Interviewer: The target is a DUF192 domain-containing protein from a Spirochaetota bacterium.

Target sequence: MELNRNLMLRTRYSLIFLFIITIFSCTGSMEKITLQIGKSIYVVEVARTPEERQKGLMDRKEIPDKTGMLFVFENDRKLTFWMKNTHVPLSIAYISSAGIIKEIHDMEPESLAPVPSVHFVRYALELPKGAFQKEGLKEGDRITLPEGIFAP

Starting minibinder sequence: MSEEKKKEIYEEFMEEVKGKGEFHLIDDEFFEAVKKFIKKYGLKGVDELLEALEAVNPELYEQWKDVLKKV

Backbone model:
């Protein structure tokens, strides 16, 4: 009788622990998509939730060539990014709901300077510093975004 | 405010901003954190925070003065 009670308690804790691990595993993945960025195909992570957008590329030791992060918003708005705890040099494009690059800004590692958008935009795209120019893109050019990108 | 108080406010603000650095995007959550800091230290408003920033780190003050005035 006492042995069965102890076994039940151990089983109960094991199930709770497994459930917690499973929950963390399910919430740890970031969506990835491919984008045609000028001459090349980039693989970008997609930041949709407030938590994902706030984390961004912070604490990354490197960002591979032809990778980046696309930030997706529910509404057009003015955005302000900064490079706190961001160790790799980046360029950011502020992109309208129509996929038009409105602004491109270069950002230095660890800078605390705010990088505000002038325009109301729907997306921000962070790539390795200089990637937009390397791929032949400039303000006014279009990025083709997958259909349904702003639907969770 | 005394120069000693300005330095204290500056150091505590930088610790708050750097130590809780889940703010890659400067949005309403960031501004609410600044408002809470202002209340915590009994500042009259963002102008006293800016006064401390200007006194201790004028370069950072110039970079942030327009953004922080939205608080």
């Amino acid at each position: 009788m006492e042995l069965n009670r102890n076994l039940m308690l151990r089983t109960r804790y094991s199930l709770i622990f497994l459930f917690i691990i499973t929950i963390f595993s399910c919430t740890g993945s970031m969506e990835k998509i491919t984008l045609q960025i000028g001459k090349s195909i980039y693989v970008v992570e997609v930041a949709r939730t407030p938590e994902e957008r706030q984390k961004g590329l912070m604490d990354r030791k490197e960002i591979p060539d032809k990778t980046g992060m696309l930030f997706v918003f529910e509404n057009d708005r003015k955005l302000t990014f900064w490079m706190k705890n961001t160790h790799v040099p980046l360029s950011i494009a502020y992109i309208s709901s129509a996929g038009i690059i409105k602004e491109i800004h270069d950002m230095e590692p660890e800078s605390l300077a705010p990088v505000p958008s002038v325009h109301f935009v729907r997306y921000a795209l962070e790539l390795p510093k200089g990637a937009f120019q390397k791929e032949g893109l400039k303000e006014g050019d279009r990025i083709t975004l997958p259909e349904g990108i702003f639907a969770p | 405010m005394s120069e000693e108080k300005k330095k204290e406010i500056y150091e505590e603000f930088m610790e708050e901003v750097k130590g809780k650095g889940e703010f890659h995007l400067i949005d309403d959550e960031f501004f609410e954190a600044v408002k809470k800091f202002i209340k915590k230290y009994g500042l009259k408003g963002v102008d006293e925070l800016l006064e401390a920033l200007e006194a201790v780190n004028p370069e950072l003050y110039e970079q942030w003065k327009d953004v922080l005035k939205k608080v």

Designer: All structures and outcomes here are computed predictions, untested by experiment.

Interviewer: The first mutant changes the binder's glutamine 63 to leucine. The glutamine, in helix 4, rests against target Ala113. What happens?

Designer: Predicted affinity is about the same, so the starting design remains the running best. Leucine also rests on Ala113, while binder Ile26 and Leu60 lose contact with target Pro114 and Leu112, respectively. Extra hydrophobicity here seems to add little.

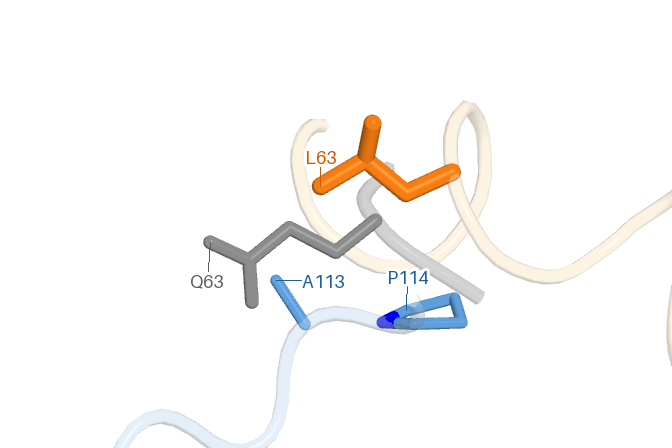
Glutamine 63 to leucine beside Ala113 and Pro114, with the old side chain gray, the new one orange and target residues blue. In every panel, a dashed line is a polar contact in that particular model; the text follows the consensus of the predictions, so the two can differ.

Interviewer: What about leucine 25 to glutamate? This loop residue lies against target Phe73 and Phe81, and its backbone hydrogen-bonds to Gln54.

Designer: The calculation strongly favors it, and it becomes the running best. Glu25 still touches both rings and adds a salt bridge and a backbone hydrogen bond with target Arg53. Binder Glu22 also pairs with target Lys55. Glutamate probably suits a site with aromatic surface for its methylenes and a positive charge for its tip.

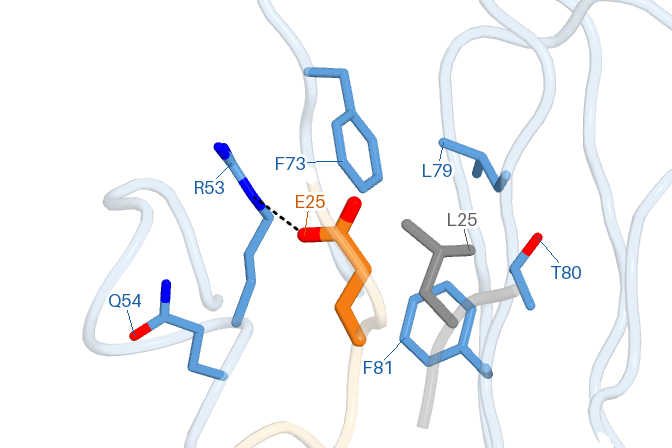
Leucine 25 to glutamate, with target Arg53, Gln54, Phe73 and Phe81.

Interviewer: In helix 1, Lys18 now only grazes target Lys84 and Leu112. How does lysine 18 to arginine fare?

Designer: It underperforms the running best in silico. Arg18 reaches Leu112 and bonds to Lys84 through its backbone, but binder Glu22 loses its salt bridge to target Lys55, which may outweigh the gains.

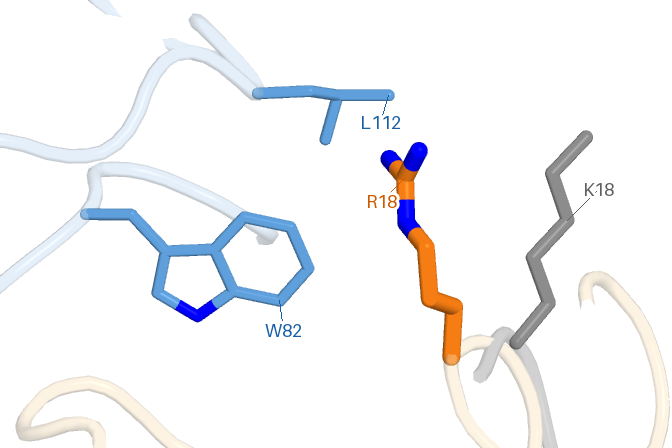
Lysine 18 to arginine near target Trp82 and Leu112, with the old binder laid onto the new pose.

Interviewer: And glycine 21 to alanine, in the loop, where the backbone hydrogen-bonds to target Lys84?

Designer: That is expected to reduce affinity sharply. Ala21 keeps the bond and touches target Trp82, yet the salt bridge from binder Glu22 disappears again. In this sequence, the added methyl may shift the loop unfavorably.

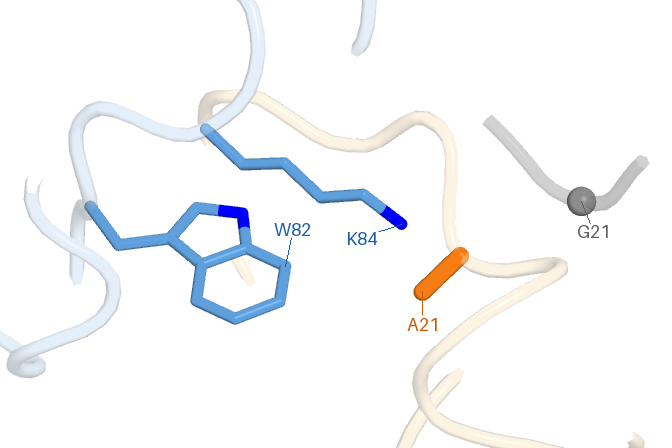
Glycine 21 to alanine near target Trp82 and Lys84, with the old binder laid onto the new pose.

Interviewer: Next come methionine 14 to leucine, phenylalanine 23 to isoleucine and lysine 36 to glutamate together. Met14 in helix 1 brushes target Leu112, and Lys36 in helix 2 has no stable contact. Phe23, in the loop, lies against target Gln54 and makes backbone hydrogen bonds with it and Trp82.

Designer: This mutant is heavily disfavored by the calculation. The binder cannot be placed reliably on the target, and this result alone cannot single out a mutation.

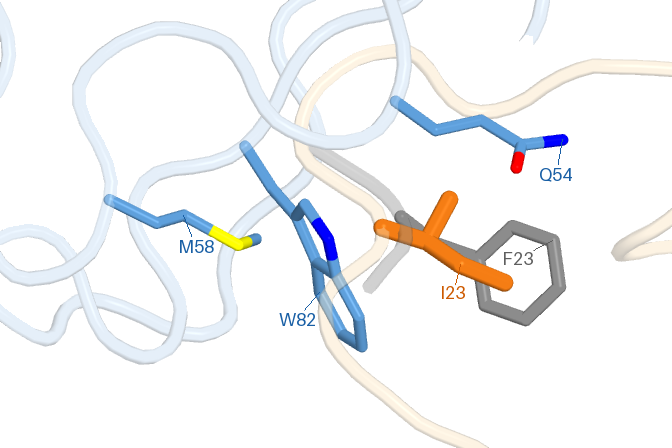
Phenylalanine 23 to isoleucine within the triple mutant, with target Gln54, Met58 and Trp82.

Interviewer: Then what does phenylalanine 23 to isoleucine do alone, beside target Gln54 and Trp82?

Designer: It also underperforms badly in silico, with no dependable pose, so it could account for the previous result. Isoleucine branches close to the backbone and may disturb this version of the loop.

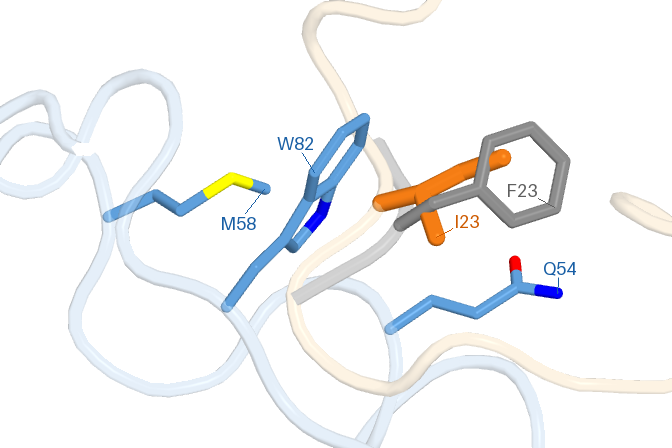
Phenylalanine 23 to isoleucine, with target Gln54, Met58 and Trp82.

Interviewer: Lys70, in helix 4, lightly touches target Thr80. What comes of lysine 70 to glutamine?

Designer: The calculation has no real preference, so lysine stays. Gln70 finds no lasting contact with the target.

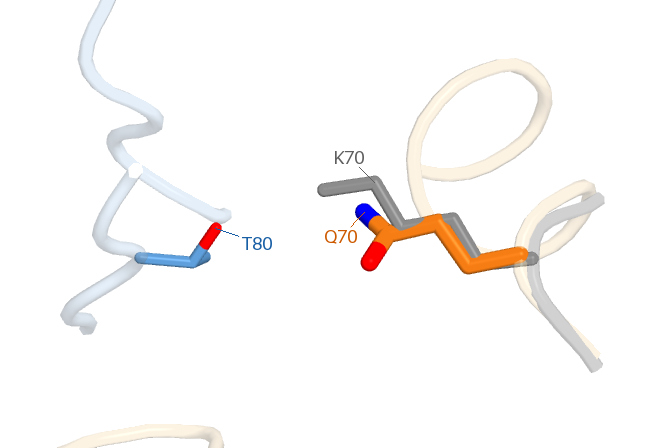
Lysine 70 to glutamine, with target Thr80.

Interviewer: How about lysine 40 to arginine, at a helix 2 position without a steady target partner?

Designer: Expected affinity is essentially unchanged, and the mutation is left behind. Arginine keeps the charge and likewise has no partner.

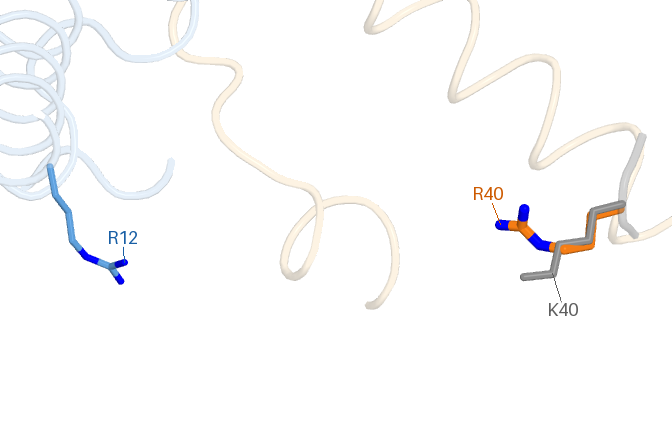
Lysine 40 to arginine, with target Arg12.

Interviewer: Suppose glycine 21 to alanine, phenylalanine 23 to isoleucine and lysine 36 to glutamate are combined. Gly21 bonds to target Lys84, Phe23 to Gln54 and Trp82, and Lys36 to nothing consistently.

Designer: A large drop in affinity is expected. The bonds from positions 21 and 23 to Lys84 and Trp82 survive, but the backbone pairing with Gln54 goes, as do binder Val17's bond to Lys84 and binder Glu22's salt bridge. The loop seems less well anchored.

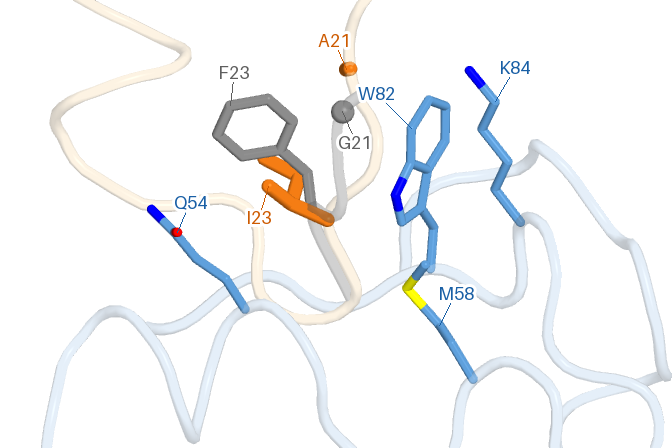
Phenylalanine 23 to isoleucine and glycine 21 to alanine, with target Gln54, Met58, Trp82 and Lys84.

Interviewer: Glu29, in helix 2, hydrogen-bonds to target Gln54. What follows from glutamate 29 to lysine?

Designer: The calculation strongly disfavors it. Lys29 forms a salt bridge with target Glu51 but gives up Gln54, while binder Val17 leaves target Trp82 and binder Glu22 leaves target Lys55. The new charge pair apparently cannot repay those losses.

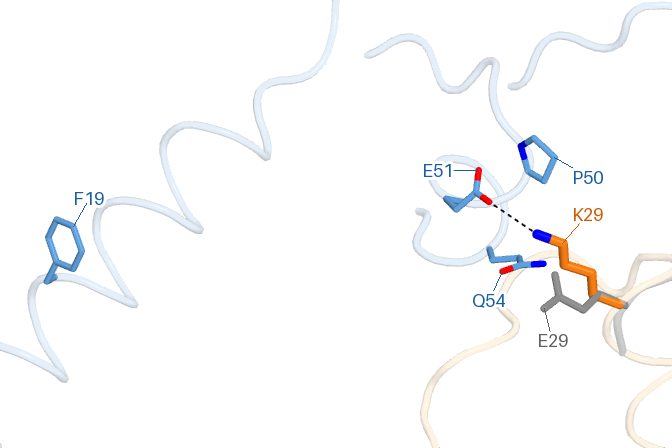
Glutamate 29 to lysine, with target Pro50, Glu51 and Gln54.

Interviewer: Now take lysine 18 to leucine, phenylalanine 23 to isoleucine and lysine 70 to glutamine. On the target, Lys18 skims Lys84 and Leu112, Phe23 holds Gln54 and Trp82, and Lys70 skims Thr80.

Designer: Together they underperform in silico. Leu18 settles against Trp82 and bonds to Lys84 through its backbone, but binder Val17 loses those same contacts, and Ile23 no longer touches Gln54. Losing Gln54 may be part of the cost.

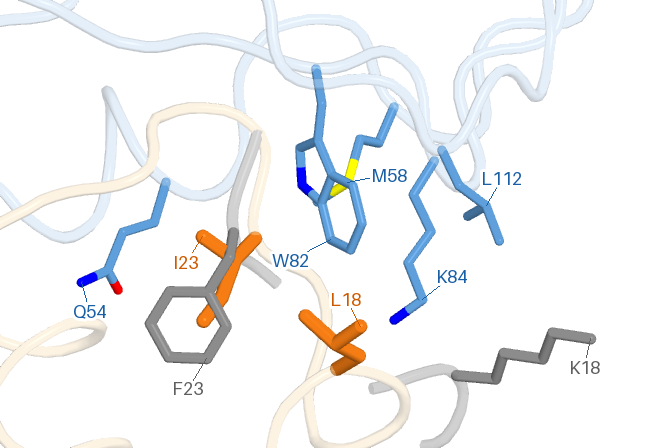
Phenylalanine 23 to isoleucine and lysine 18 to leucine, with target Gln54, Trp82, Lys84 and Leu112.

Interviewer: What of lysine 18 to glutamate, reversing the charge that grazes target Lys84 and Leu112?

Designer: It is expected to reduce affinity greatly. Despite the opposite charges, Glu18 makes no salt bridge with Lys84. Binder Phe23 also loses its backbone pairing with target Gln54, suggesting a disturbance that spreads along the loop.

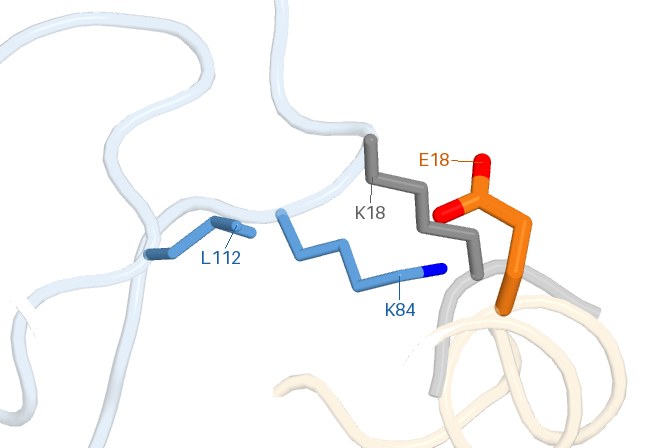
Lysine 18 to glutamate, with target Lys84 and Leu112.

Interviewer: Another mutant joins lysine 18 to leucine, glycine 21 to alanine and phenylalanine 23 to isoleucine. Beforehand, Lys18 brushes target Lys84 and Leu112, Gly21 bonds to Lys84, and Phe23 bonds to Gln54 and Trp82. How does it compare?

Designer: It outperforms the running best in silico, and all three mutations are carried forward alongside Glu25. Leu18 and Ala21 both lie against Trp82, and their backbones, with that of binder Gly19, bond to Lys84, while binder Val17 lets go of both. Ile23 still touches Gln54 and bonds to Trp82.

Ala21 and Ile23 are each strongly disfavored alone, so the mutations appear to depend on one another, perhaps repacking around Trp82 as a unit. Leu18 never appears alone and cannot take sole credit.

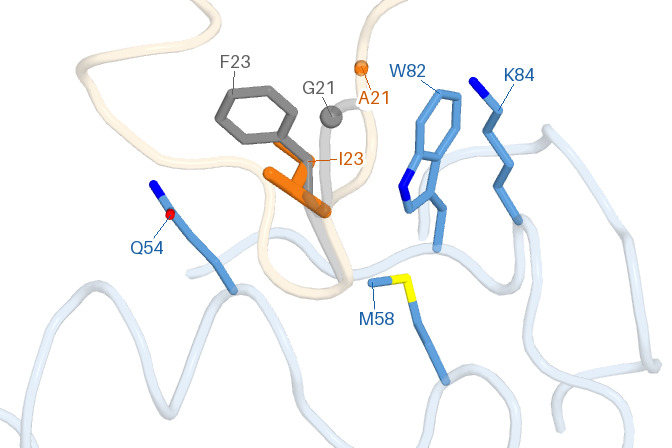
Phenylalanine 23 to isoleucine and glycine 21 to alanine, with target Gln54, Met58, Trp82 and Lys84.

Interviewer: From there, what does isoleucine 23 to tyrosine do, given those contacts with target Gln54 and Trp82?

Designer: It is strongly disfavored by the calculation. Tyr23 hydrogen-bonds to target Arg53 and touches Gln54, Phe73, Leu79 and Phe81, but its backbone bond to Trp82 is gone. Accommodating the ring may pull the loop out of position.

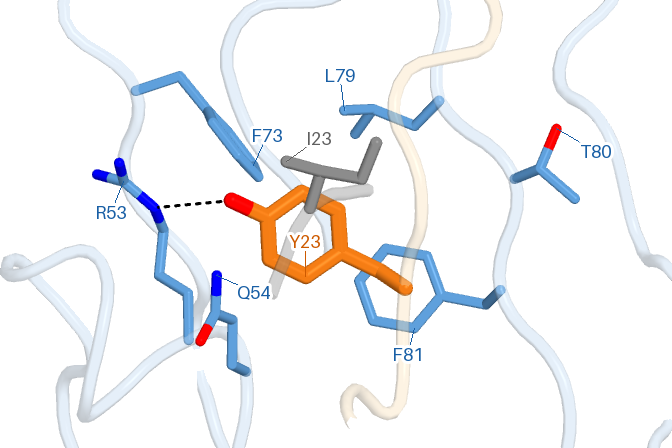
Isoleucine 23 to tyrosine near target Arg53, Gln54, Phe73, Leu79 and Phe81, with the old binder laid onto the new pose.

Interviewer: Binder Glu25 pairs with target Arg53 and lies on Phe73 and Phe81. What about glutamate 25 to lysine?

Designer: Predicted affinity falls steeply, and no reliable pose emerges. Lysine probably turns attraction to Arg53 into repulsion, consistent with glutamate's advantage over neutral leucine.

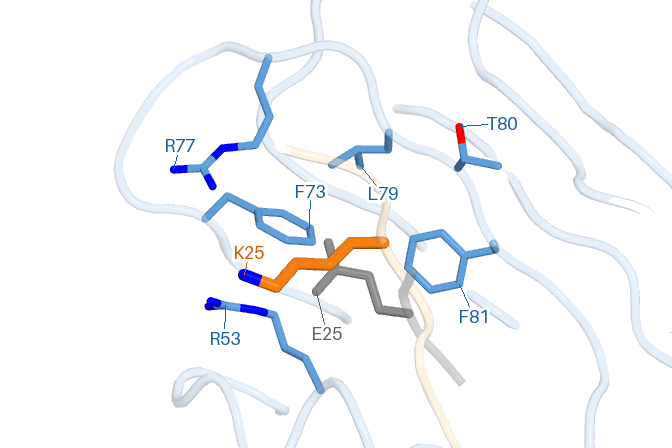
Glutamate 25 to lysine, with target Arg53, Phe73, Arg77 and Phe81.

Interviewer: Consider lysine 20 to glutamate, glutamate 29 to arginine and asparagine 57 to aspartate. Lys20 in helix 1 grazes target Lys84, Glu29 bonds to target Gln54, and Asn57, in a loop, has no regular partner.

Designer: The calculation disfavors the set. Arg29 keeps a bond to Gln54 and adds a salt bridge with target Glu51, while the other two positions gain nothing. The contacts do not explain the decline.

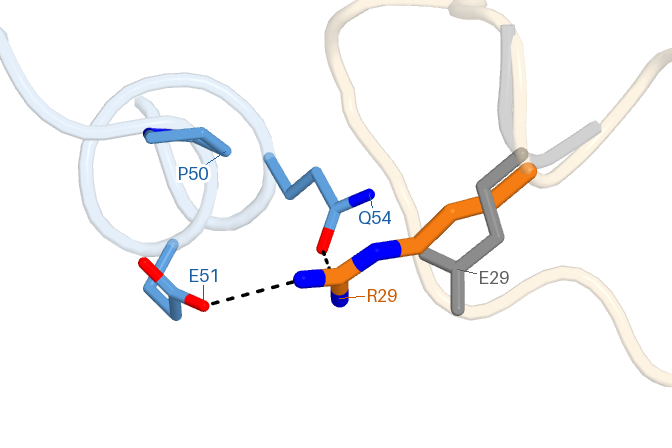
Glutamate 29 to arginine, with target Pro50, Glu51 and Gln54.

Interviewer: And leucine 18 to glutamate, where the leucine covers target Trp82 and its backbone bonds to Lys84?

Designer: That mutant underperforms by a wide margin in silico and has no trustworthy placement. A carboxylate is probably a poor substitute for hydrocarbon against the indole ring. Glutamate is thus disfavored here whether it replaces lysine or leucine.

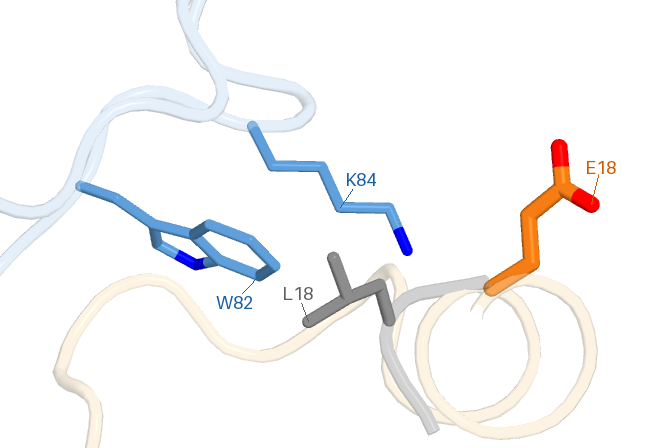
Leucine 18 to glutamate near target Trp82 and Lys84, with the mutant laid onto the earlier design's pose.

Interviewer: Binder Lys70 now brushes target Lys78 and Thr80. How does lysine 70 to glutamine fare in this background?

Designer: Here it is expected to enhance affinity, and it joins the running best. Gln70 only grazes Thr80. Removing a positive charge near Lys78 may ease repulsion, which would fit the neutral result earlier, when that contact is absent, but such faint contacts are thin evidence.

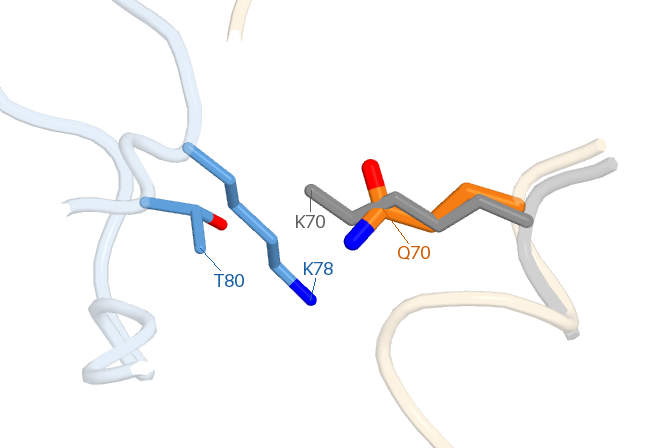
Lysine 70 to glutamine, with target Lys78 and Thr80.

Interviewer: What happens with glutamine 63 to phenylalanine, where helix 4 meets target Ala113?

Designer: The calculation disfavors it heavily. Phe63 still touches Ala113, but binder Val67 loses target Thr80. Since leucine is tolerated in the starting design, the ring's bulk may be the trouble, nudging the helix aside.

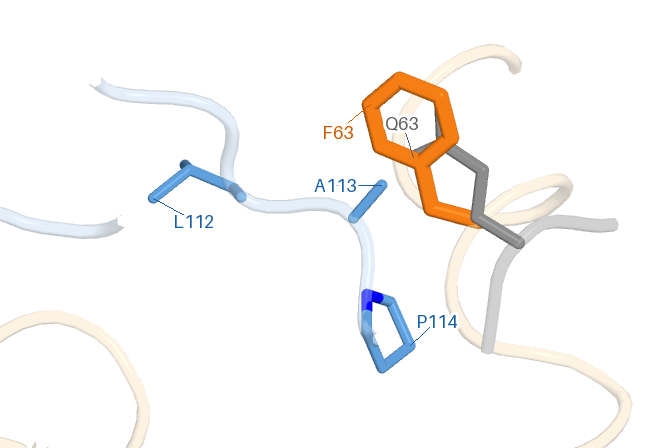
Glutamine 63 to phenylalanine, with target Leu112, Ala113 and Pro114.

Interviewer: Which design is best overall?

Designer: The one with lysine 18 to leucine, glycine 21 to alanine, phenylalanine 23 to isoleucine, leucine 25 to glutamate and lysine 70 to glutamine. It far outperforms the start in silico, and its interface is predicted with confidence.

Its sequence: MSEEKKKEIYEEFMEEVLGKAEIHEIDDEFFEAVKKFIKKYGLKGVDELLEALEAVNPELYEQWKDVLKQV

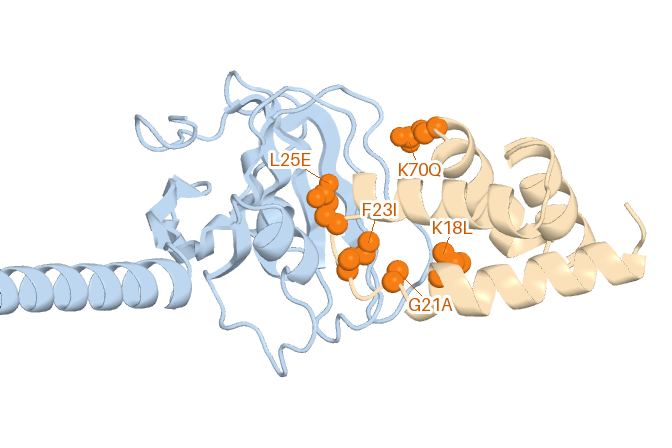
The whole final complex, with the target pale blue, the binder pale orange and side chains that differ from the start as orange spheres.

Interviewer: So what does this target want from a binder?

Designer: The predictions favor a loop held by backbone hydrogen bonds to target Gln54, Thr80, Trp82 and Lys84. At its center, binder His24 sits among target Met58, Phe71 and Phe81 and bonds to Thr86 and Glu126. Binder Ile26 and Trp64 cover target Trp82, while Trp64 and Val67 meet target Pro114. These four binder residues are never varied, so their importance is inferred from contacts.

The clearest preference is for glutamate at binder position 25, facing target Arg53. The predictions also favor nonpolar Leu18, Ala21 and Ile23 as a set, Glu29 bonded to target Gln54 and, in that background, neutral glutamine at 70. They argue against positive charge at 25 or 29, glutamate at 18, tyrosine at 23, phenylalanine at 63, and introducing Ala21 or Ile23 without the rest of their set.